User: The target is a DUF4435 domain-containing protein from Eubacteriales.

Target sequence: MDSIRENRTKEDVVDEVRMMFSADIKGKLSIVLVEGSDDIRFMKIVMEENVACIESPYGKHGLEDLMNTDDPVIQRKEVIAVRDKDYMDLTQLPDRFFVYDGCCLETMILKDLEISESFHRENYKGTATKESYILGAMSQLAPYSILRRINEQENGEIAFQKCKFGHLIDGETLKIEDLFDKVGQADKLQTCVEEAKSIVEENELWNITNGHDLCTYLGTVSNLGKNRLGEEGVRNILFGMYRKNDFKKTKLYDTLLQYQTRNGLKFVSE

Starting nanobody, numbered sequentially: QVQLVESGGGLVQAEGSLRLSCLVSGDISFIIFMGWYRQAPGKQREFVARINYFGGTKYADSVRGRFTISKDNSKKTLYLQMGSLQPEDTAVYYCRLLDLGSYWGQGTQVTVSS

Structure prediction before any mutation:
């Protein structure tokens, strides 16, 4: 028998939300809808205890569809969505949607200097310094990050999630040509490299670099000469370090705080 | 630890040239994302030029066509070739490593006389 969570529909999530509000005797429940289980793990670190975090059935597309449901229970101000920014134009961000700083959750976490320096000290086995190693990783990935953006903008079918590229990292050097070959896009390498030359601000790299790619790079370099640390392992280490006080430094926290204050709600501690 | 040491500054007459160098020392494998900034007395530090991992460059409008940024990864050195210098270019010039922590050098004085 399949579990109800393995076969969940949008309507199943709506019913779950309705049941939760019906059981909310004290009227203090707030709900955060998210794309995946890693987001739920993160929200348990940073959200107040009255906040329930619920995974959408189909990733970010399912999250958008769920939030657009014409049902009063979903349209409550107590129900918000938190998602990756990816390559979205934030001027088109719908009401009650919130985004992690940078490209995605992992970039928001690693942008914290205490976190990134601690990860370097405990795990990173390359020669790049605690100040440069993430920028170095993001810089080498930049043509691939541009390819991801183009693919999303053109509704392309490149299967990025199927690309394991850790073996294309030699020491600290990503073999970017081989990576483009592996995804069948060798003909786009020159264009993506030329566009990467226009990235002259540090913050641009934080806004385009995919979290899975960054974690794959960091995991590969972090375990030189032994079993490689996978992207999930990197993510587990990052979640183990992260605290509520770290979250208070983010723009996401500021926007959530403004929303809860304006509406008399509780998501995050002051 | 990483250190940035600027050199090549000095006194030069208007329309003259100088080449600034920034030696990156310490435990670093390659130049990733670096640049030059300058600060005239009583003014805020301003952007001059930067270079990225792939060799892409950006210049402030006030120096475009007169200044050229470059790097030599084997020597771990960043350069700023400054031509057609004017008194308005008088400043302390800093190199900067653009990482999470951002490192600055101590600066080198450039003085352009009339």
């Amino acid at each position: 028998m399949d579990s109800i969570r393995e076969n969940r529909t949008k309507e199943d999530v709506v019913d779950e939300v309705r049941m939760m509000f019906s059981a909310d005797i004290k009227g203090k429940l707030s709900i955060v809808l998210v794309e995946g289980s890693d987001d739920i793990r993160f929200m348990k670190i940073v959200m107040e205890e009255n906040v329930a975090c619920i995974e959408s059935p189909y990733g970010k597309h399912g999250l958008e569809d769920l939030m657009n449901t014409d049902d009063p229970v979903i349209q409550r101000k107590e129900v918000i969505a938190v998602r990756d920014k990816d390559y979205m134009d934030l001027t088109q961000l719908p009401d009650r949607f919130f985004v992690y700083d940078g490209c995605c959750l992992e970039t928001m976490i690693l942008k914290d200097l205490e976190i990134s320096e601690s990860f370097h000290r405990e795990n990173y086995k390359g020669t790049a310094t605690k100040e440069s190693y993430i920028l170095g990783a993001m810089s080498q990935l930049a043509p691939y990050s541009i390819l991801r953006r183009i693919n999303e903008q053109e509704n392309g079918e490149i299967a990025f999630q199927k690309c394991k590229f850790g073996h294309l990292i030699d020491g600290e050097t990503l073999k970017i040509e081989d990576l483009f070959d592996k995804v069948g896009q060798a003909d786009k390498l020159q264009t993506c490299v030329e566009e990467a030359k226009s990235i002259v601000e540090e913050n641009e790299l934080w806004n385009i670099t995919n979290g899975h790619d960054l974690c794959t790079y960091l995991g590969t370099v972090s375990n030189l000469g032994k079993n490689r640390l996978g992207e999930e392992g990197v993510r587990n280490i990052l979640f183990g370090m992260y605290r509520k006080n770290d979250f208070k430094k983010t723009k996401l926290y500021d926007t959530l705080l403004q929303y809860q204050t304006r509406n008399g709600l509780k998501f995050v501690s002051e | 630890q990483v250190q940035l040491v600027e050199s090549g500054g000095g006194l030069v007459q208007a329309e003259g040239s100088l080449r600034l160098s920034c030696l990156v020392s310490g435990d670093i494998s390659f130049i990733i994302f670096m640049g030059w900034y300058r600060q005239a007395p009583g003014k805020q530090r301003e952007f001059v030029a930067r270079i990225n991992y792939f060799g892409g460059t950006k210049y402030a409008d006030s120096v475009r066509g007169r200044f050229t940024i470059s790097k030599d990864n084997s020597k771990k050195t960043l350069y700023l070739q400054m031509g057609s210098l004017q008194p308005e270019d008088t400043a302390v010039y800093y190199c900067r490593l653009l990482d999470l922590g951002s490192y600055w050098g101590q600066g080198t004085q450039v003085t352009v006389s009339s």

All structures and binding outcomes here are computed, not measured.

Do the binder mutations Phe33Glu and Tyr53Trp undermine what the starting baseline does well?

Model: Yes, predicted binding weakens. Phe33 in CDR1 packs against target residues Ile199 through Glu202, and Tyr53 in CDR2 against target Ser139 and Gln140. The mutant has no reliable pose. Glutamate may be repelled by target Glu201 and Glu202, but either mutation could be responsible.

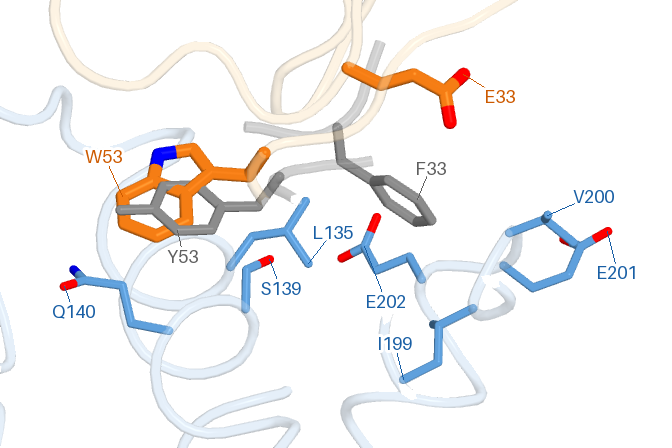
Phe33Glu and Tyr53Trp near target Ser139, Gln140 and Ile199 through Glu202, with old side chains gray, new ones orange and target residues blue. In every panel, a dashed line is a polar contact in that particular model; the description keeps to bonds found in a majority of the models.

User: I'm curious whether Asp99His holds the target more firmly.

Model: No, about as firmly in the prediction, so the baseline stays. In CDR3, histidine keeps aspartate's contact with target Ser132 and adds Leu135. Binder Phe54 gains target Val193, while binder Phe33 loses Glu202.

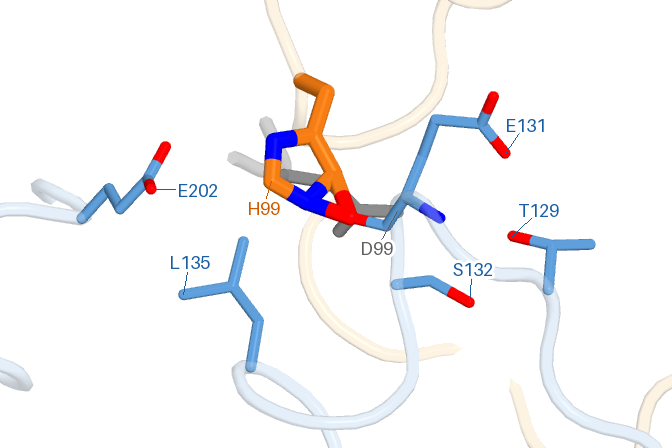
Asp99His near target Ser132 and Leu135.

User: Which direction does binding move with Asn52Tyr and Lys58Ser?

Model: Downward, by prediction, with no dependable pose. In CDR2, Asn52 hydrogen-bonds to the target backbone at Ala196, Lys197 and Ile199, while Lys58 forms a salt bridge with target Glu201. Tyrosine probably cannot reproduce those bonds, and serine has no charge, but their effects are inseparable here.

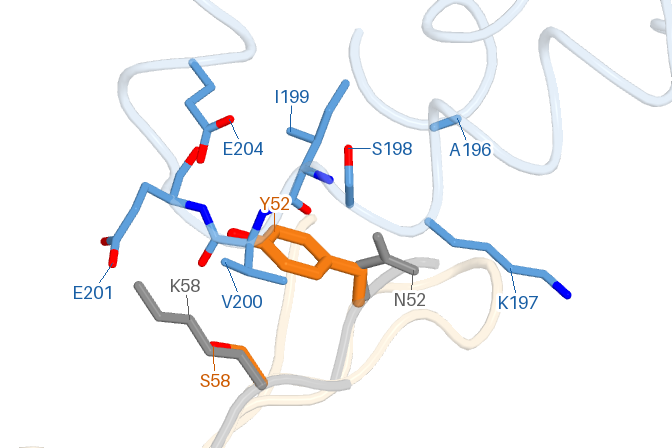
Asn52Tyr and Lys58Ser, overlaid on the earlier pose, near target Ala196 through Glu201.

User: Does Tyr53Val undermine the baseline?

Model: Yes, expected binding drops, and the mutant's placement is uncertain. Short, branched valine may not reach target Ser139 and Gln140 as tyrosine does.

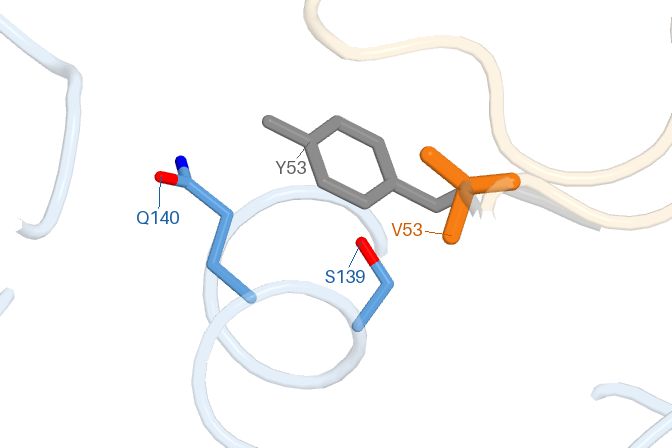
Tyr53Val beside target Ser139 and Gln140.

User: Does Leu100Lys give a firmer hold?

Model: No, a looser one is predicted, without a trustworthy pose. Leu100 in CDR3 only grazes target Leu113, Glu131 and Glu202, so its contacts do little to explain the drop.

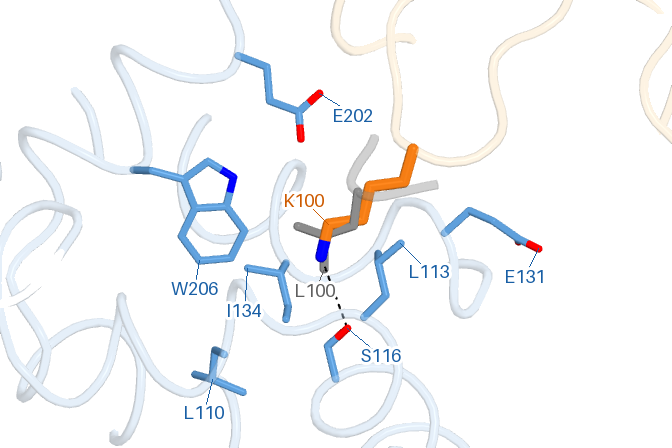
Leu100Lys near target Leu113, Glu131 and Glu202.

User: Where do Ile32Thr and Gly56Ala take binding?

Model: Downward in the model, which cannot settle on a pose. Ile32 in CDR1 rests on target Ser132, Leu135 and Gly136, while Gly56 in CDR2 just brushes target Lys197. Threonine offers that helix less hydrophobic surface, though alanine could also strain the binder's loop.

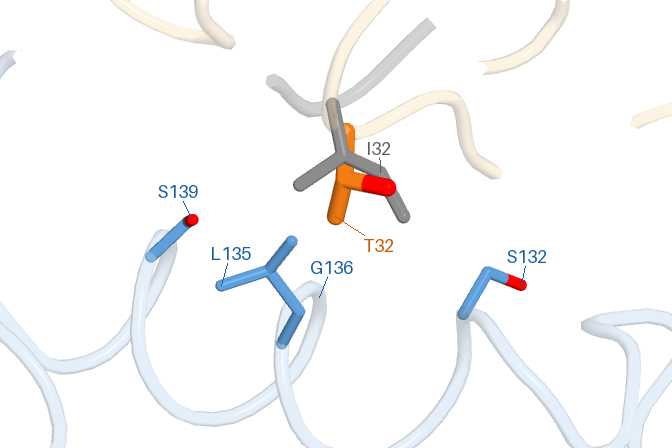
Ile32Thr near target Ser132, Leu135 and Gly136.

User: Do Gly56Lys and Leu100Asp undercut the baseline?

Model: Yes, predicted binding falls sharply, and no convincing pose emerges. The original residues make only glancing contacts. Lysine near target Lys197 and aspartate near target Glu131 and Glu202 could each meet repulsion.

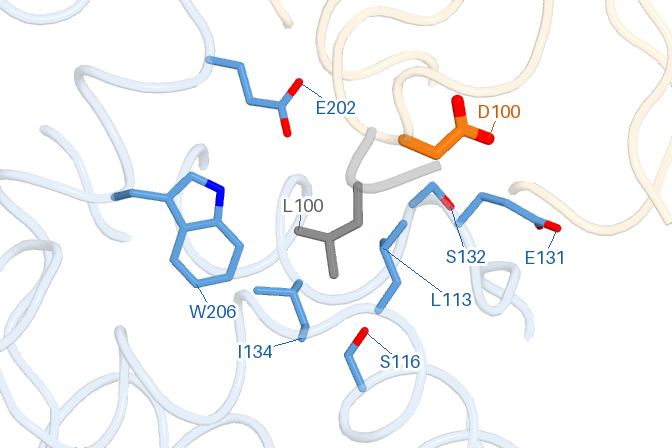
Leu100Asp, overlaid on the earlier pose, near target Leu113, Glu131 and Glu202.

User: I wonder whether Phe30Asn and Phe54Tyr bind the target more firmly.

Model: Yes, more firmly by prediction, and this mutant becomes the baseline. Phe54 in CDR2 packs on target Pro143 and Ala196. Tyrosine packs on Gln140, Pro143 and Val193, and hydrogen-bonds to the Gln140 backbone. CDR1 position 30 stays peripheral, skimming target Gln140 either way, and binder Phe33 loses target Glu201. The new hydroxyl plausibly helps, but neither mutation is tested alone.

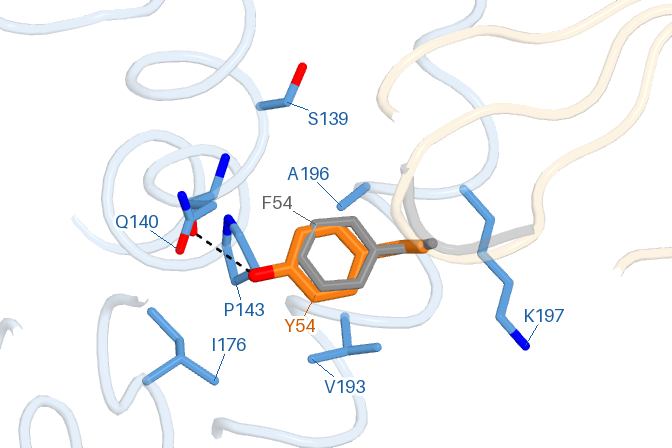
Phe54Tyr near target Gln140, Pro143, Val193 and Ala196.

User: Which way does binding go with Tyr53Arg?

Model: Strongly upward in the prediction, making this the new baseline. Arginine keeps tyrosine's packing on target Ser139 and Gln140 and adds a hydrogen bond to Ser139. Its long, flexible, polar side chain may suit this spot better than valine or a ring.

Elsewhere, binder Tyr54 bonds to the target's Ser139 backbone, and binder Phe33 and Lys58 pack on target Glu201. Some contacts go, including binder Ser29's bond to target Glu172 and Asp99's packing on target Ser132.

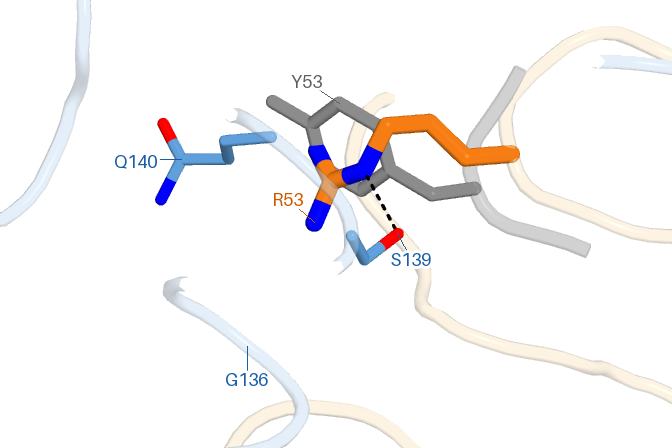
Tyr53Arg beside target Gly136, Ser139 and Gln140.

User: Do Phe33Tyr and Lys58Leu undermine the baseline?

Model: Yes, modelled binding weakens. Phe33 covers target Val200, Glu201 and Glu202, whereas tyrosine retains only Glu202. Leucine preserves Lys58's packing on target Val200 and Glu201 but cannot form its salt bridge. Either loss could matter.

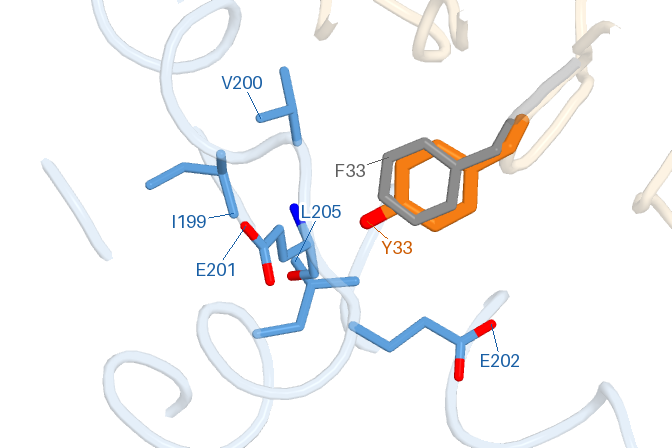
Phe33Tyr near target Val200, Glu201 and Glu202.

User: Is the target held more firmly with Leu100Asn?

Model: Yes, a firmer hold is predicted, and the baseline takes on this mutation. By now Leu100 packs on target Ala128 and bonds backbone to backbone with target Thr129. Asparagine keeps both, while another hydrogen bond from its backbone switches from Thr129 to Ser132. A small, neutral residue may seat the loop better, though these contacts don't establish why.

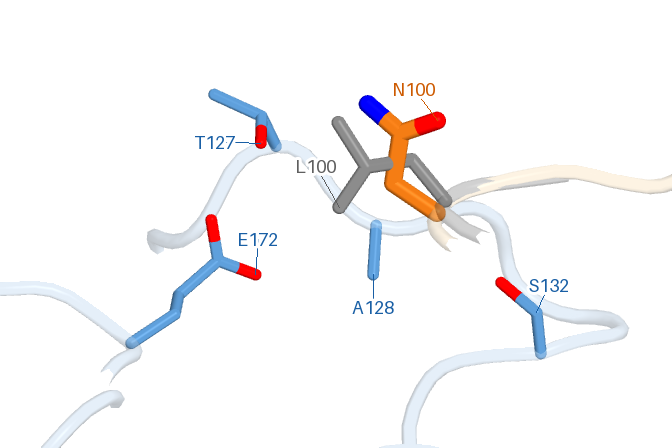
Leu100Asn near target Ala128 and Ser132.

User: How does binding shift with Arg50Lys?

Model: It stays about flat in the prediction, so Arg50 remains in CDR2. Lysine keeps the salt bridge with target Glu201 and the hydrogen bond to the Val200 backbone, suggesting either positive side chain serves. It adds packing on Val200, while binder Phe33 loses target Leu205.

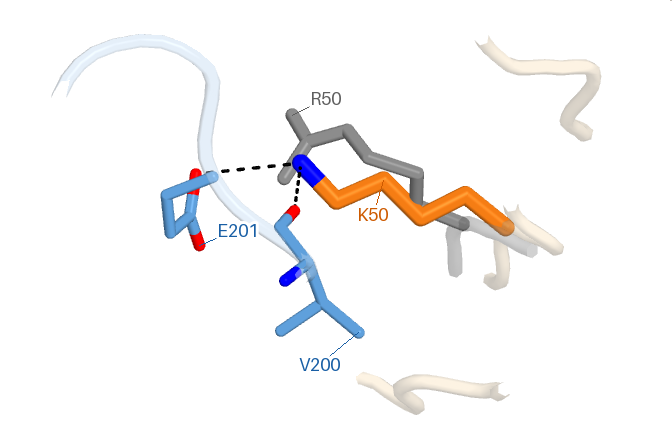
Arg50Lys beside target Val200 and Glu201.

User: Do Phe33Lys and Lys58Thr erode what the baseline does well?

Model: Yes, expected binding drops steeply, leaving no credible pose. The mutant gives up both the ring lying on target Val200, Glu201, Glu202 and Leu205, and Lys58's salt bridge to Glu201. A positive charge at position 33 apparently cannot make up for the combined loss.

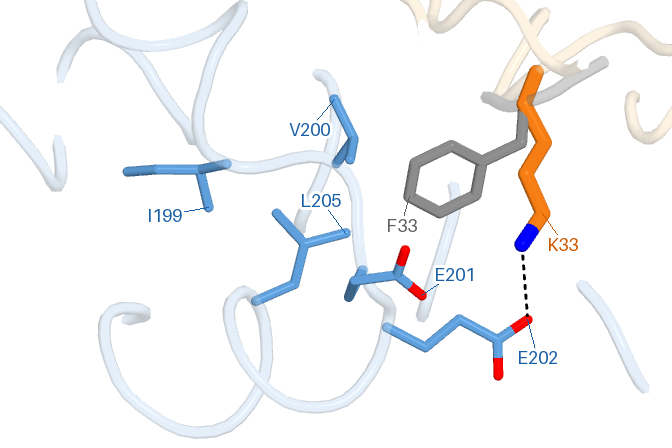
Phe33Lys near target Val200, Glu201, Glu202 and Leu205.

User: I'm curious whether Leu98Tyr tightens the hold.

Model: No, the predicted hold is far weaker. Leu98 in CDR3 lightly touches target Ser132, Leu135 and Glu202. Tyrosine packs against them and hydrogen-bonds to the target's Glu131 backbone. However, binder Arg96 loses its salt bridge with target Glu202, and binder Phe33 loses Leu205, so the ring may be crowding its neighbors.

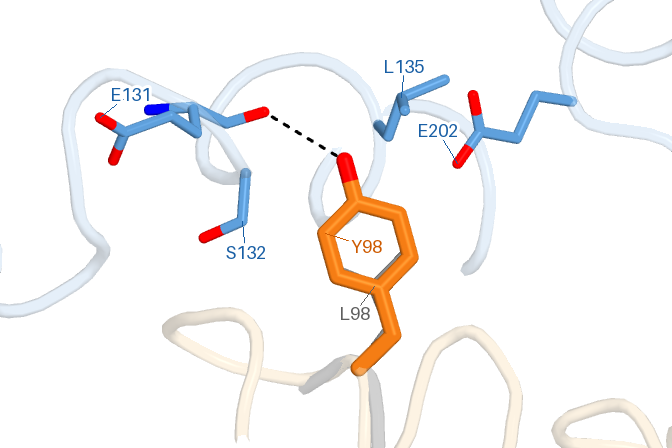
Leu98Tyr near target Glu131, Ser132, Leu135 and Glu202.

User: And which direction with Leu98Phe?

Model: Far downward, as computed. Phenylalanine turns leucine's light touch on target Ser132 and Leu135 into packing, but binder Arg96 again loses its salt bridge with target Glu202. That points to aromatic bulk, rather than tyrosine's hydroxyl, as the likely problem.

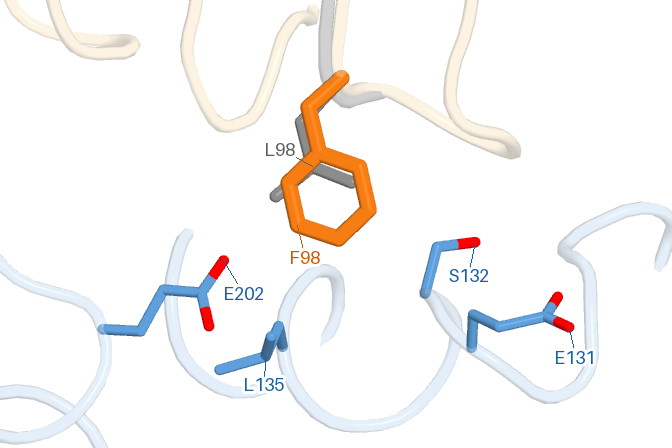
Leu98Phe near target Ser132, Leu135 and Glu202.

User: Which design is best overall?

Model: The one carrying Phe30Asn, Tyr53Arg, Phe54Tyr and Leu100Asn. It is predicted to bind far better than the start, with a confidently modelled interface.

Final sequence: QVQLVESGGGLVQAEGSLRLSCLVSGDISNIIFMGWYRQAPGKQREFVARINRYGGTKYADSVRGRFTISKDNSKKTLYLQMGSLQPEDTAVYYCRLLDNGSYWGQGTQVTVSS

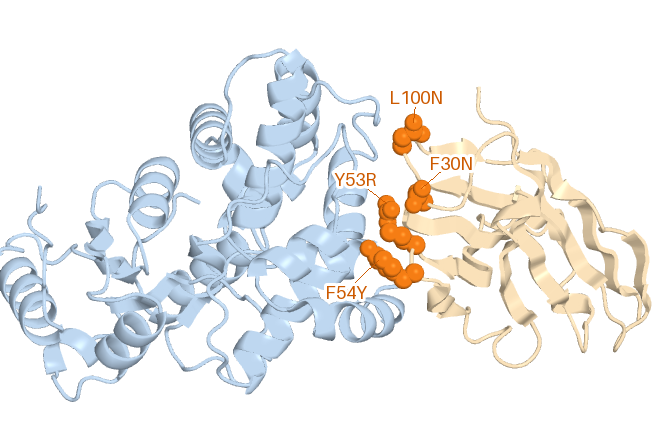
The final complex, with the target pale blue, the binder pale orange and side chains that differ from the start as orange spheres.

User: What does this target want from a binder?

Model: The predictions favor positive charges facing the target's acidic pair: binder Arg50 or Lys50, along with Lys58, for Glu201, and Arg96 for Glu202. Binder Phe33 covers target Val200 through Glu202 and Leu205, while Asn52 bonds to the nearby backbone.

Along target Leu135 to Pro143, they favor hydrophobic Ile32, a long hydrogen-bond donor in Arg53, and Tyr54's ring and hydroxyl. Support for binder positions 32, 33, 52, 54 and 58 comes from contacts and paired mutations, so it is less certain. Near target Ala128 to Ser132, neutral Asn100 is preferred, and position 99 tolerates aspartate or histidine.

The predictions argue against aromatic rings at binder position 98, valine at 53, lysine at 100 and, more tentatively, aspartate at 100 or replacing Gly56. Extra contacts appear to be a poor trade when they cost the salt bridge to target Glu202.